Designing a minibinder against a NEAT domain-containing protein from Bacillota

Target sequence: MSKFKRFLAVFLAAAMTLSGASYADDAVPAETAETGTDAVAPISNNYYNTPIARLTNKGNGKMSIYFSITAKYKMKKLGATSVNIYKNGKFYTYFFYSQSGWEDIMAYNTTSMSFTKSYTGSTGASYYVVVAAFAYNGSSEKSEQAITNTINT

Starting binder sequence: MIEKFEEIFKKIKIKVKEKTKSEEVFHMLYNFELMLEYVKENPTPSNIKRLKNSLKDLLKFLKEKGIVVDVEFDFED

Backbone model:
């Protein structure tokens, strides 16, 4: 298991423990599955449709990072909180939407957004990108990882 | 120098846990932790500069959320 997955699981578990101590006694898995339409699991994501993330090789170590997300209703914040670069299967660096030059990966008061960001890496390496998709409706947040294809530079 | 970043991050984690339950904020802490761990294993001057910038950006983000963490750190090199 990659170091990234272990760290992410620990952080999410800690946050969910603070808010979700009651989860164990709800038998929610059976009930959510039991809607018979658990395949409909529209309940599991009432915020947005599956985000799209794609990495395009531009040559000479350059790549283009595409992300798109469409909300089911207008969101106060919609987009990505971060873009995470993985080189040769390992975490390498990341960018927040609050950083200079990266503000455009988050949008506001909208039902949809997309972006294309450039990144210059090394030649002769493999890259994939993990985009932390995020939606905030004014009361509640939803996030997930949207993972690109892998390219070889 | 890495020890300084670790000390500062400990203070940040404590303050954030006092101030918010926001999943967004904890995800930002996690991203910084990933960068910190990468730079610990690869402590080149370039990577240390990247970690400095990440810390600067994290503190700016937290301040915008009303979470101020007093740190003594030179961000200007």

All structures and binding effects described here were computed, not measured.

1. The first variant had phenylalanine in place of Met28 and glutamine in place of Leu34, both on binder helix 2. Met28 had packed against the target's Thr81, Phe96 and Tyr97, and Leu34 against its Phe91. The pair was expected to improve binding and became the running best. In a shifted pose, Phe28 lay against target Tyr94 and Phe96, while Gln34 kept the Phe91 contact and hydrogen-bonded to target Tyr86. Either substitution could have been responsible.

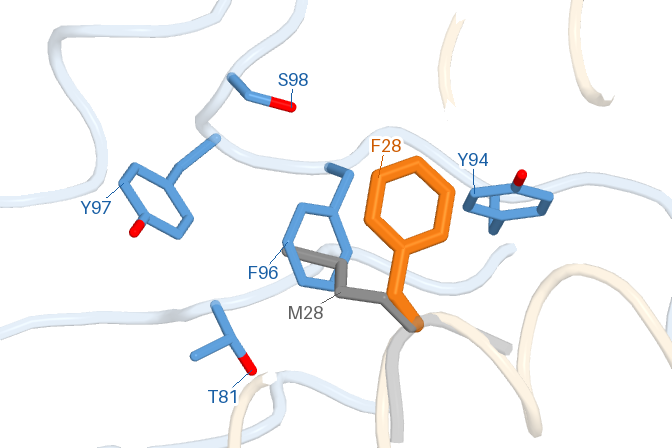
Phenylalanine in place of Met28 near Tyr94 and Phe96, with the old side chain gray, the new one orange and target residues blue. Here and below, any dashes link polar atoms that lie close in one sampled model; the text goes by what most predictions agree on, which may be fewer bonds.

2. Arginine in place of Phe28 replaced the ring lying on target Tyr94 and Phe96. The predicted grip loosened greatly, and no reliable pose emerged. A charged group was probably ill suited to this aromatic patch.

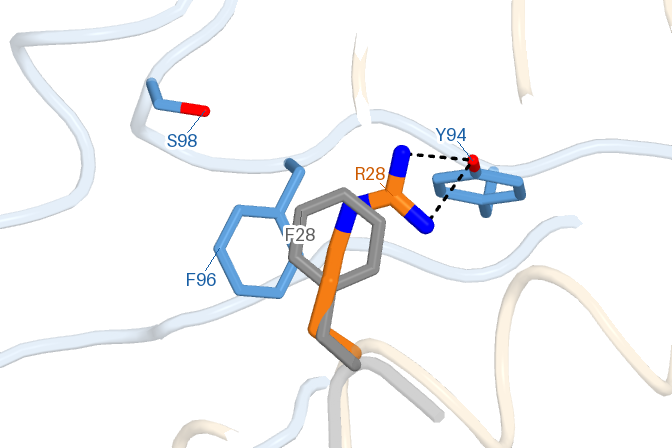
Arginine in place of Phe28, with target Tyr94 and Phe96.

3. Methionine in place of both Phe28 and Gln34 changed the residues facing target Tyr94 and Phe96, and Tyr86 and Phe91, respectively. Assessed against the target, the variant showed a loss in predicted affinity. The pose shifted, Met28 resumed its original contacts, and Met34 touched only Phe91. Losing the ring, the Tyr86 hydrogen bond or both may have mattered.

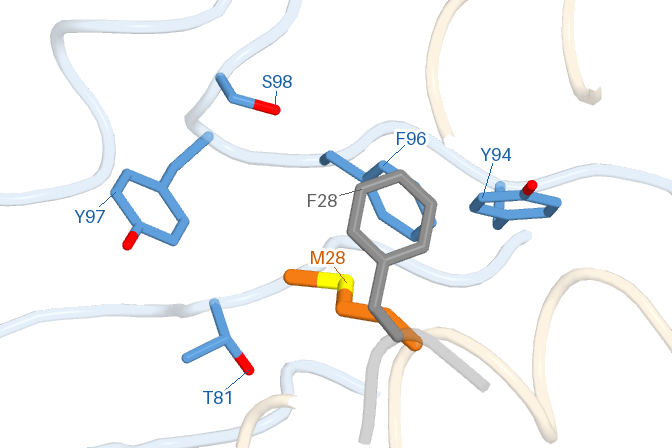
Methionine in place of Phe28, with target Thr81, Tyr94, Phe96 and Tyr97.

4. Binder helix 3 received leucine in place of Arg50 and glutamine in place of Phe61. Arg50 had hydrogen-bonded to target Thr93 and the Tyr92 backbone, and Phe61 had rested on target Phe96 and Tyr97. The pair was expected to weaken binding sharply. With no dependable pose, the two effects could not be separated.

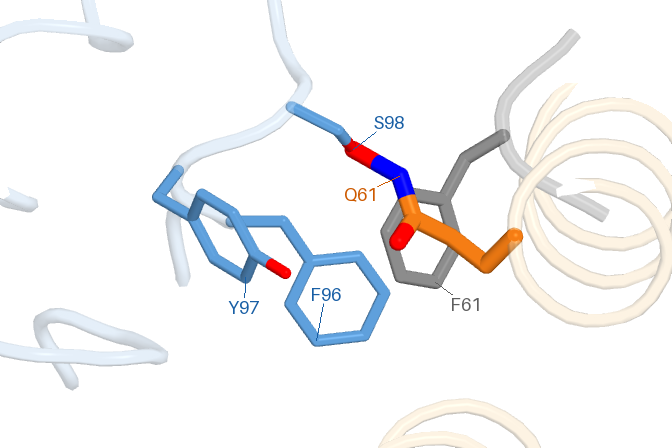
Glutamine in place of Phe61, with target Phe96, Tyr97 and Ser98.

5. Phenylalanine went in place of Glu24, on helix 2. The glutamate had formed a salt bridge with target Lys77, hydrogen-bonded to Tyr97 and touched Phe134, although it sat near the like-charged Glu141. The modelled grip became far looser, leaving the pose uncertain. A bulky, uncharged ring presumably could not replace those polar links.

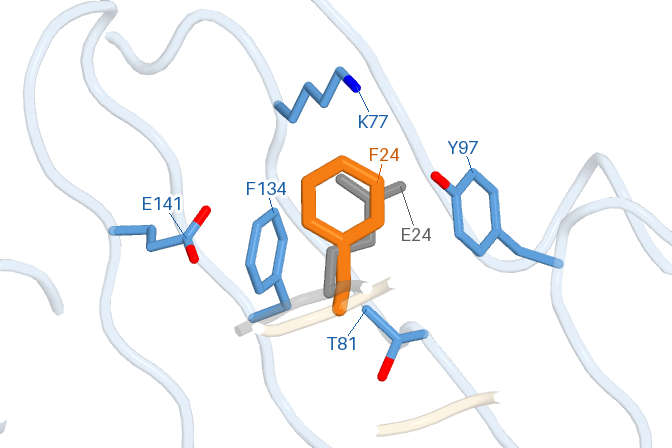
Phenylalanine in place of Glu24, with target Lys77, Tyr97, Phe134 and Glu141.

6. Phenylalanine in place of Met35 altered a helix 2 residue that packed on target Thr93 and Tyr94. The variant showed a large gain in predicted affinity and became the running best. Phe35 kept both contacts and also reached target Phe91, suggesting that a broad ring covered this strand surface better than a thin, flexible chain. Binder His27 also gained a hydrogen bond to target Ser143.

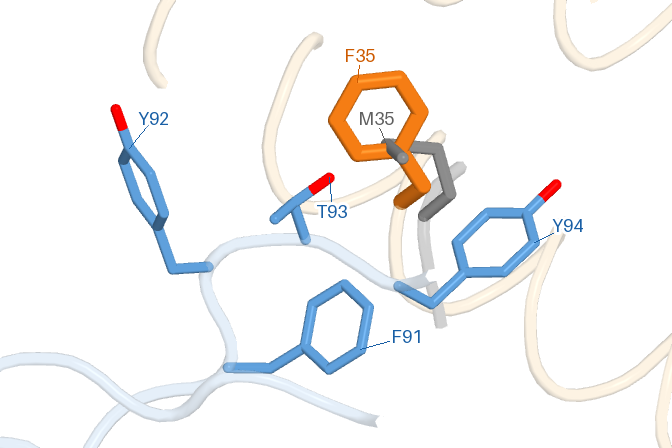
Phenylalanine in place of Met35, with target Phe91, Thr93 and Tyr94.

7. Arginine in place of Tyr30 changed a helix 2 position with no persistent target contact. It was expected to weaken binding. Arg30 only grazed target Ala13, and binder His27 lost its bond to target Ser143. These small changes did not clearly explain the result.

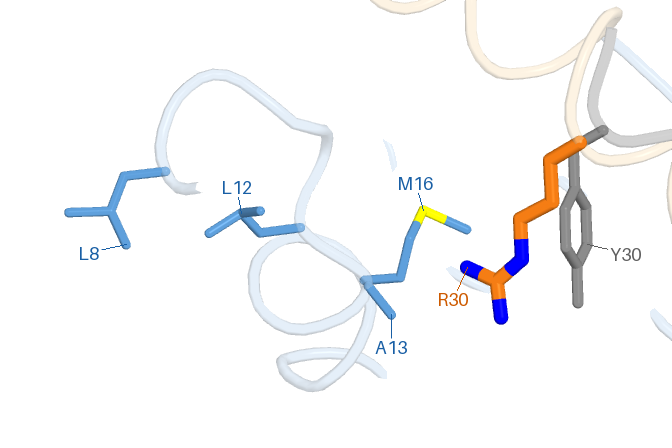
Arginine in place of Tyr30, with target Leu8, Leu12, Ala13 and Met16.

8. Isoleucine went in place of Val71, a binder loop residue without lasting target contact. The predicted grip neither tightened nor loosened appreciably, so valine stayed. Ile71 also remained clear of the target, which probably made its extra carbon irrelevant.

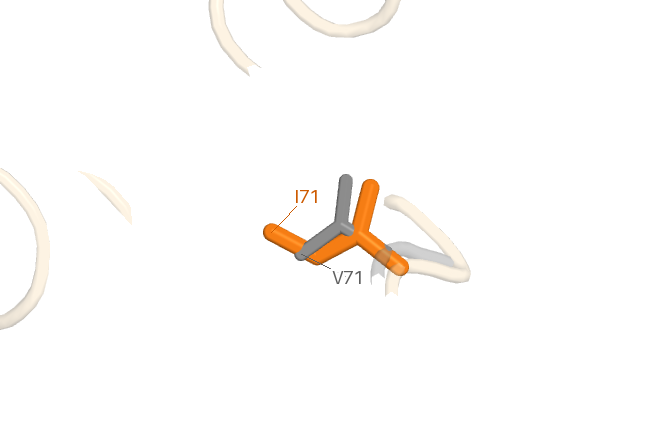
Isoleucine in place of Val71, with no target residue close enough to draw.

9. Isoleucine in place of Gln34 replaced the amide that bonded to target Tyr86 and lay against Phe91. The computed result was a large loss in affinity. Ile34 retained only Phe91, and binder Phe35 slipped off target Thr93. Like leucine and methionine here, isoleucine offered Tyr86 no hydrogen bond, and its branching near the backbone may also have suited the helix poorly.

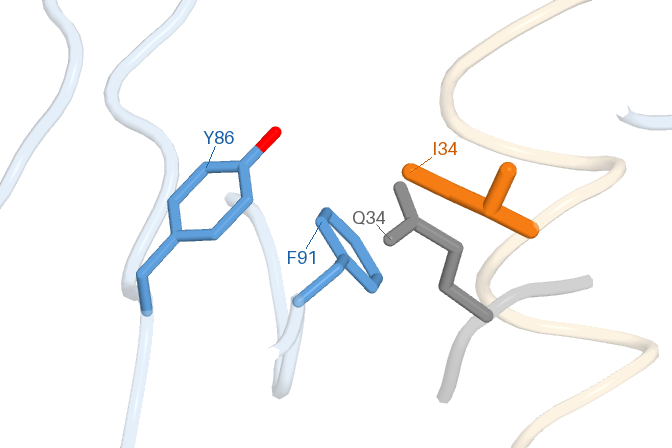
Isoleucine in place of Gln34, with target Tyr86 and Phe91.

10. Helix 3 received leucine in place of Phe61 and methionine in place of Lys65. Phe61 had spanned target Phe96, Tyr97 and Ser98, while Lys65 sat near the like-charged target Lys77. The pair was expected to weaken binding greatly. The pose moved, Leu61 reached only Phe96, and Met65 made no stable contact. Any relief from charge repulsion was apparently outweighed.

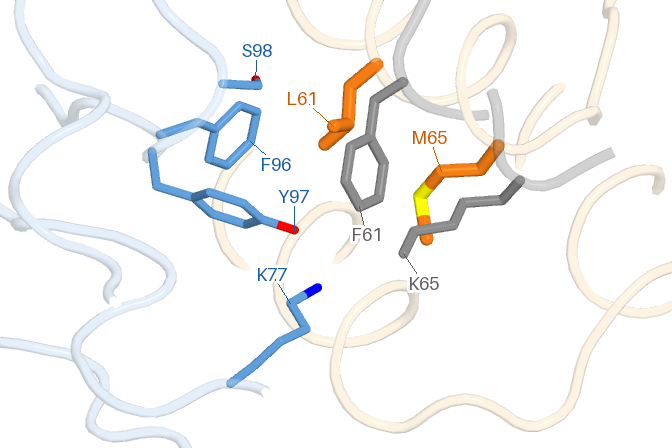
Leucine in place of Phe61 and methionine in place of Lys65, with target Lys77, Phe96, Tyr97 and Ser98.

11. This variant had methionine in place of Asn31 and tryptophan in place of Phe61. Asn31, on helix 2, had hydrogen-bonded to target Ser82 and touched Tyr94, and Phe61 had covered target Phe96 through Ser98. The predicted grip loosened markedly. In an altered pose, Met31 packed on Asn84 and Tyr94 without the Ser82 bond, and Trp61 missed Tyr97. Either change could have been costly.

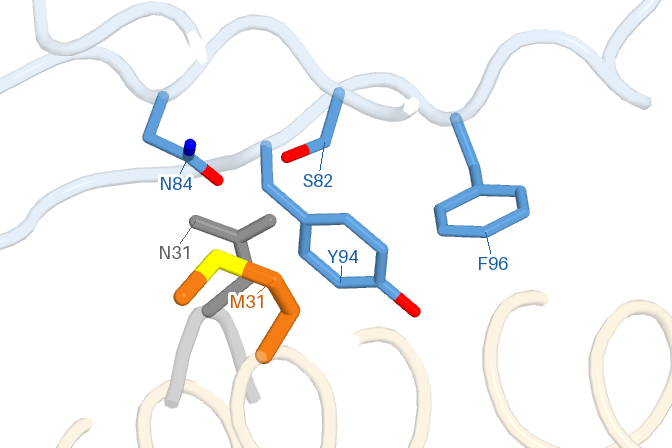
Methionine in place of Asn31, with target Ser82, Asn84 and Tyr94.

12. Phenylalanine went in place of His27, a helix 2 residue that touched target Phe11 and hydrogen-bonded to Thr81 and Ser143. The variant showed a large loss in predicted affinity. The binder shifted, and Phe27 merely brushed target Phe96. The site seemed to need histidine's hydrogen-bonding nitrogens, which a benzene ring lacks.

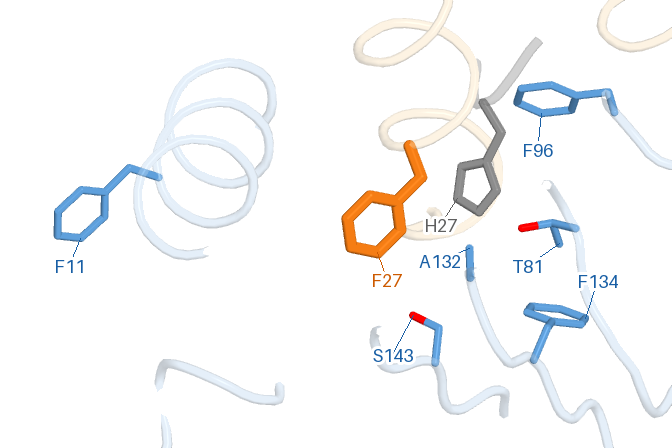
Phenylalanine in place of His27, with target Thr81, Phe96 and Ser143.

13. Methionine in place of Asn31, this time alone, replaced the partner of target Ser82 and Tyr94. It was expected to weaken binding severely. Met31 again packed on target Asn84 and Tyr94 without bonding to Ser82, and binder His27 lost its link to target Ser143. This substitution sufficed for a large predicted loss, probably because the site called for a compact polar group. The role of Trp61 in variant 11 remained unresolved.

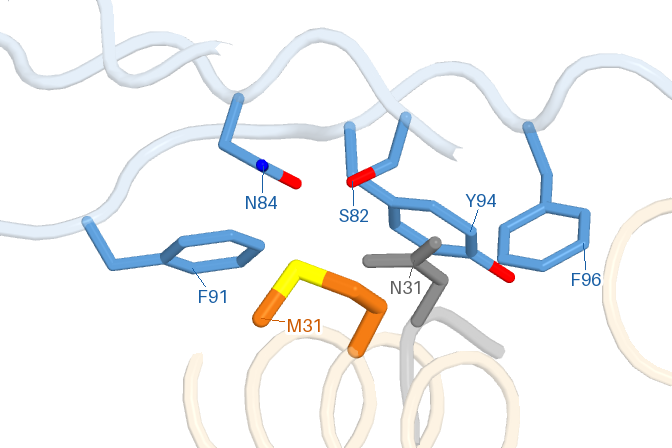
Methionine in place of Asn31, with target Ser82, Asn84, Phe91 and Tyr94.

14. Phenylalanine in place of Tyr30 removed a hydroxyl from a residue with no regular target partner. The modelled grip stayed about the same, and tyrosine was retained. Phe30 touched target Ala9 and Leu12, evidently to little effect. Together with variant 7, this suggested that the position tolerated either ring better than a positive charge.

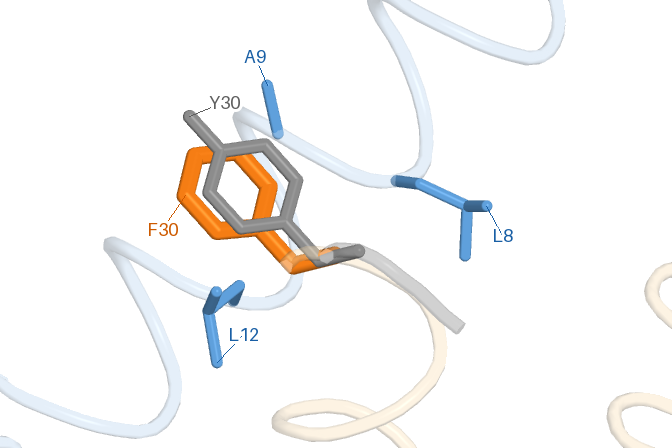
Phenylalanine in place of Tyr30, with target Leu8, Ala9 and Leu12.

15. Glutamine in place of Phe28 again changed the residue against target Tyr94 and Phe96. The computed outcome was a large loss in affinity. Gln28 touched only Phe96. Since arginine had also fared badly, and methionine had appeared only in designs predicted to be weaker, this patch seemed to prefer a broad, nonpolar face.

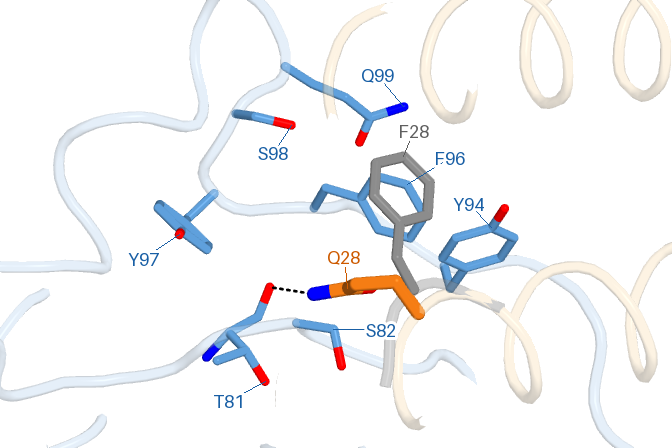
Glutamine in place of Phe28, with target Tyr94 and Phe96.

16. Aspartate went in place of Ser54, a helix 3 residue hydrogen-bonded to target Tyr94. It was expected to improve binding, and the variant became the running best. Asp54 kept that bond, packed against Tyr94 and added a bond to target Gln99, while binder Arg50 gained one to the Tyr94 backbone. The carboxylate's two oxygens probably let it bridge partners that serine could not span.

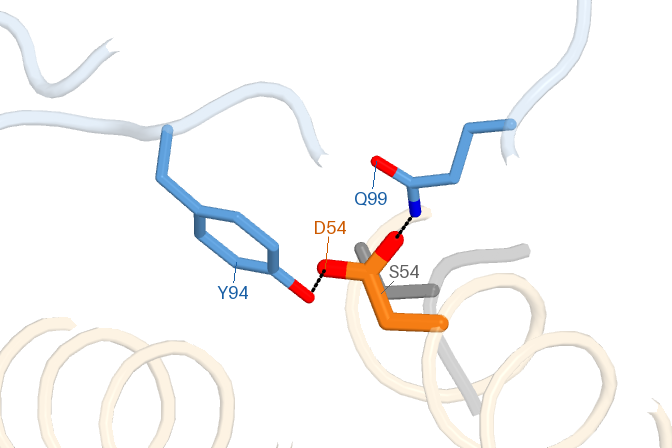
Aspartate in place of Ser54, with target Tyr94 and Gln99.

17. This variant had serine in place of Lys13 and aspartate in place of Glu24. Lys13, on binder helix 1, had no consistent target contact, whereas Glu24 engaged target Lys77, Tyr97 and Phe134. The predicted grip was essentially unchanged, and neither substitution was kept. Ser13 stayed out of contact, and Asp24 preserved the salt bridge and hydrogen bond, so a shorter acid seemed adequate. Binder His27 lost its bond to target Ser143, suggesting that this bond alone was not decisive.

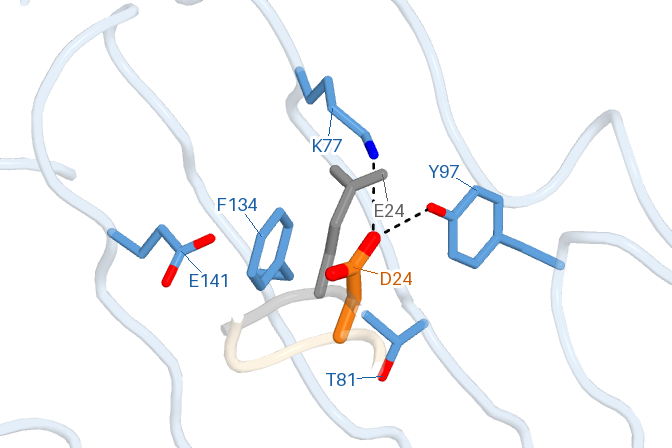
Aspartate in place of Glu24, with target Lys77, Tyr97, Phe134 and Glu141.

18. Leucine in place of Phe61, now alone, replaced the ring covering target Phe96, Tyr97 and Ser98. The variant showed a large loss in predicted affinity. Leu61 held no lasting contact, and in the shifted pose binder Phe28, Phe35 and Asp57 lost contacts too. The ring appeared to steady the wider interface, and its removal could also have accounted for variant 10.

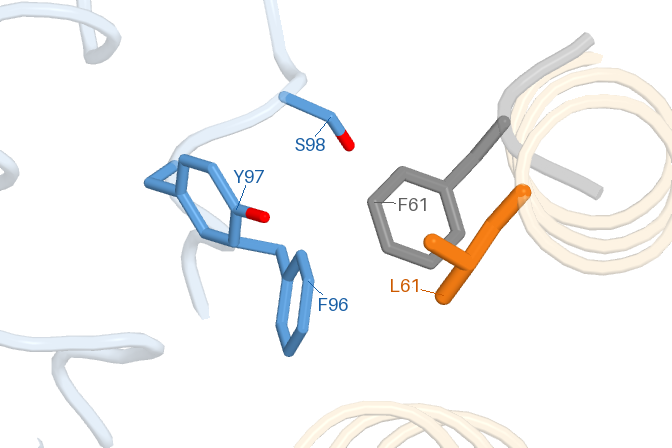
Leucine in place of Phe61, with target Phe96, Tyr97 and Ser98.

19. Helix 2 received tryptophan in place of Glu24 and phenylalanine in place of Tyr30. Glu24 had bonded to target Lys77 and Tyr97, while Tyr30 had no fixed partner. The pair was expected to weaken binding greatly, and no trustworthy pose emerged. Because Phe30 alone had been neutral on an earlier design, Trp24 was the likely cause, echoing variant 5.

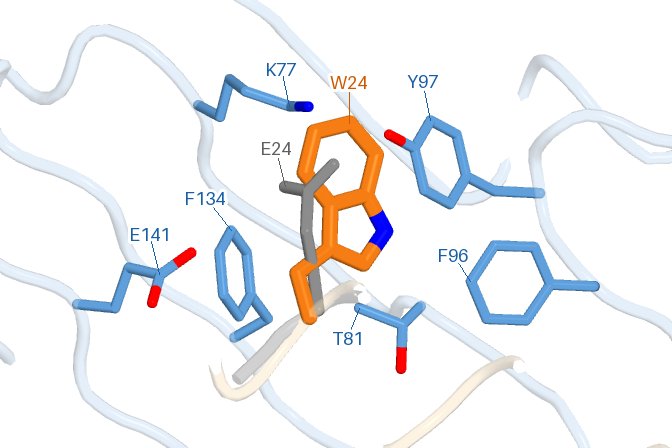
Tryptophan in place of Glu24, laid onto the earlier design's pose, with target Lys77, Tyr97, Phe134 and Glu141.

The best design was variant 16, which carried Phe28, Gln34, Phe35 and Asp54. It was predicted to bind far better than the starting design, and its interface was modelled with confidence.

Final binder sequence: MIEKFEEIFKKIKIKVKEKTKSEEVFHFLYNFEQFLEYVKENPTPSNIKRLKNDLKDLLKFLKEKGIVVDVEFDFED

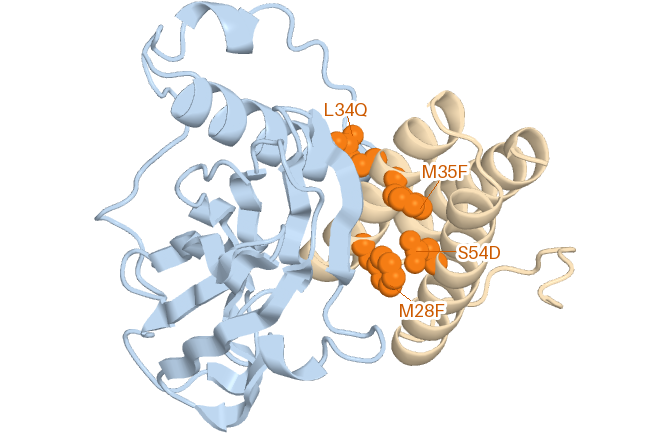
The final complex, with the target pale blue, the binder pale orange and side chains that differ from the start as orange spheres.

The predictions favored phenylalanines at binder positions 28, 35 and 61, covering the target's aromatic-rich stretch from Phe91 to Tyr97. Around them, they favored polar residues: an acid at binder position 24 for target Lys77 and Tyr97, histidine at 27 for Thr81 and Ser143, asparagine at 31 for Ser82 and Asn84, and aspartate at 54 for Tyr94 and Gln99. Glutamine was preferred at binder position 34, although in the final model it only packed on target Phe91, leaving the importance of its Tyr86 bond uncertain.

The predictions argued against bulky rings at binder position 24, arginine or glutamine at 28, arginine at 30 and leucine at 61. They also disfavored the nonpolar replacements tried at 27, 31 and 34. In these models, nonpolar bulk helped where it met the target's aromatic rings and hurt where it displaced a hydrogen-bonding side chain.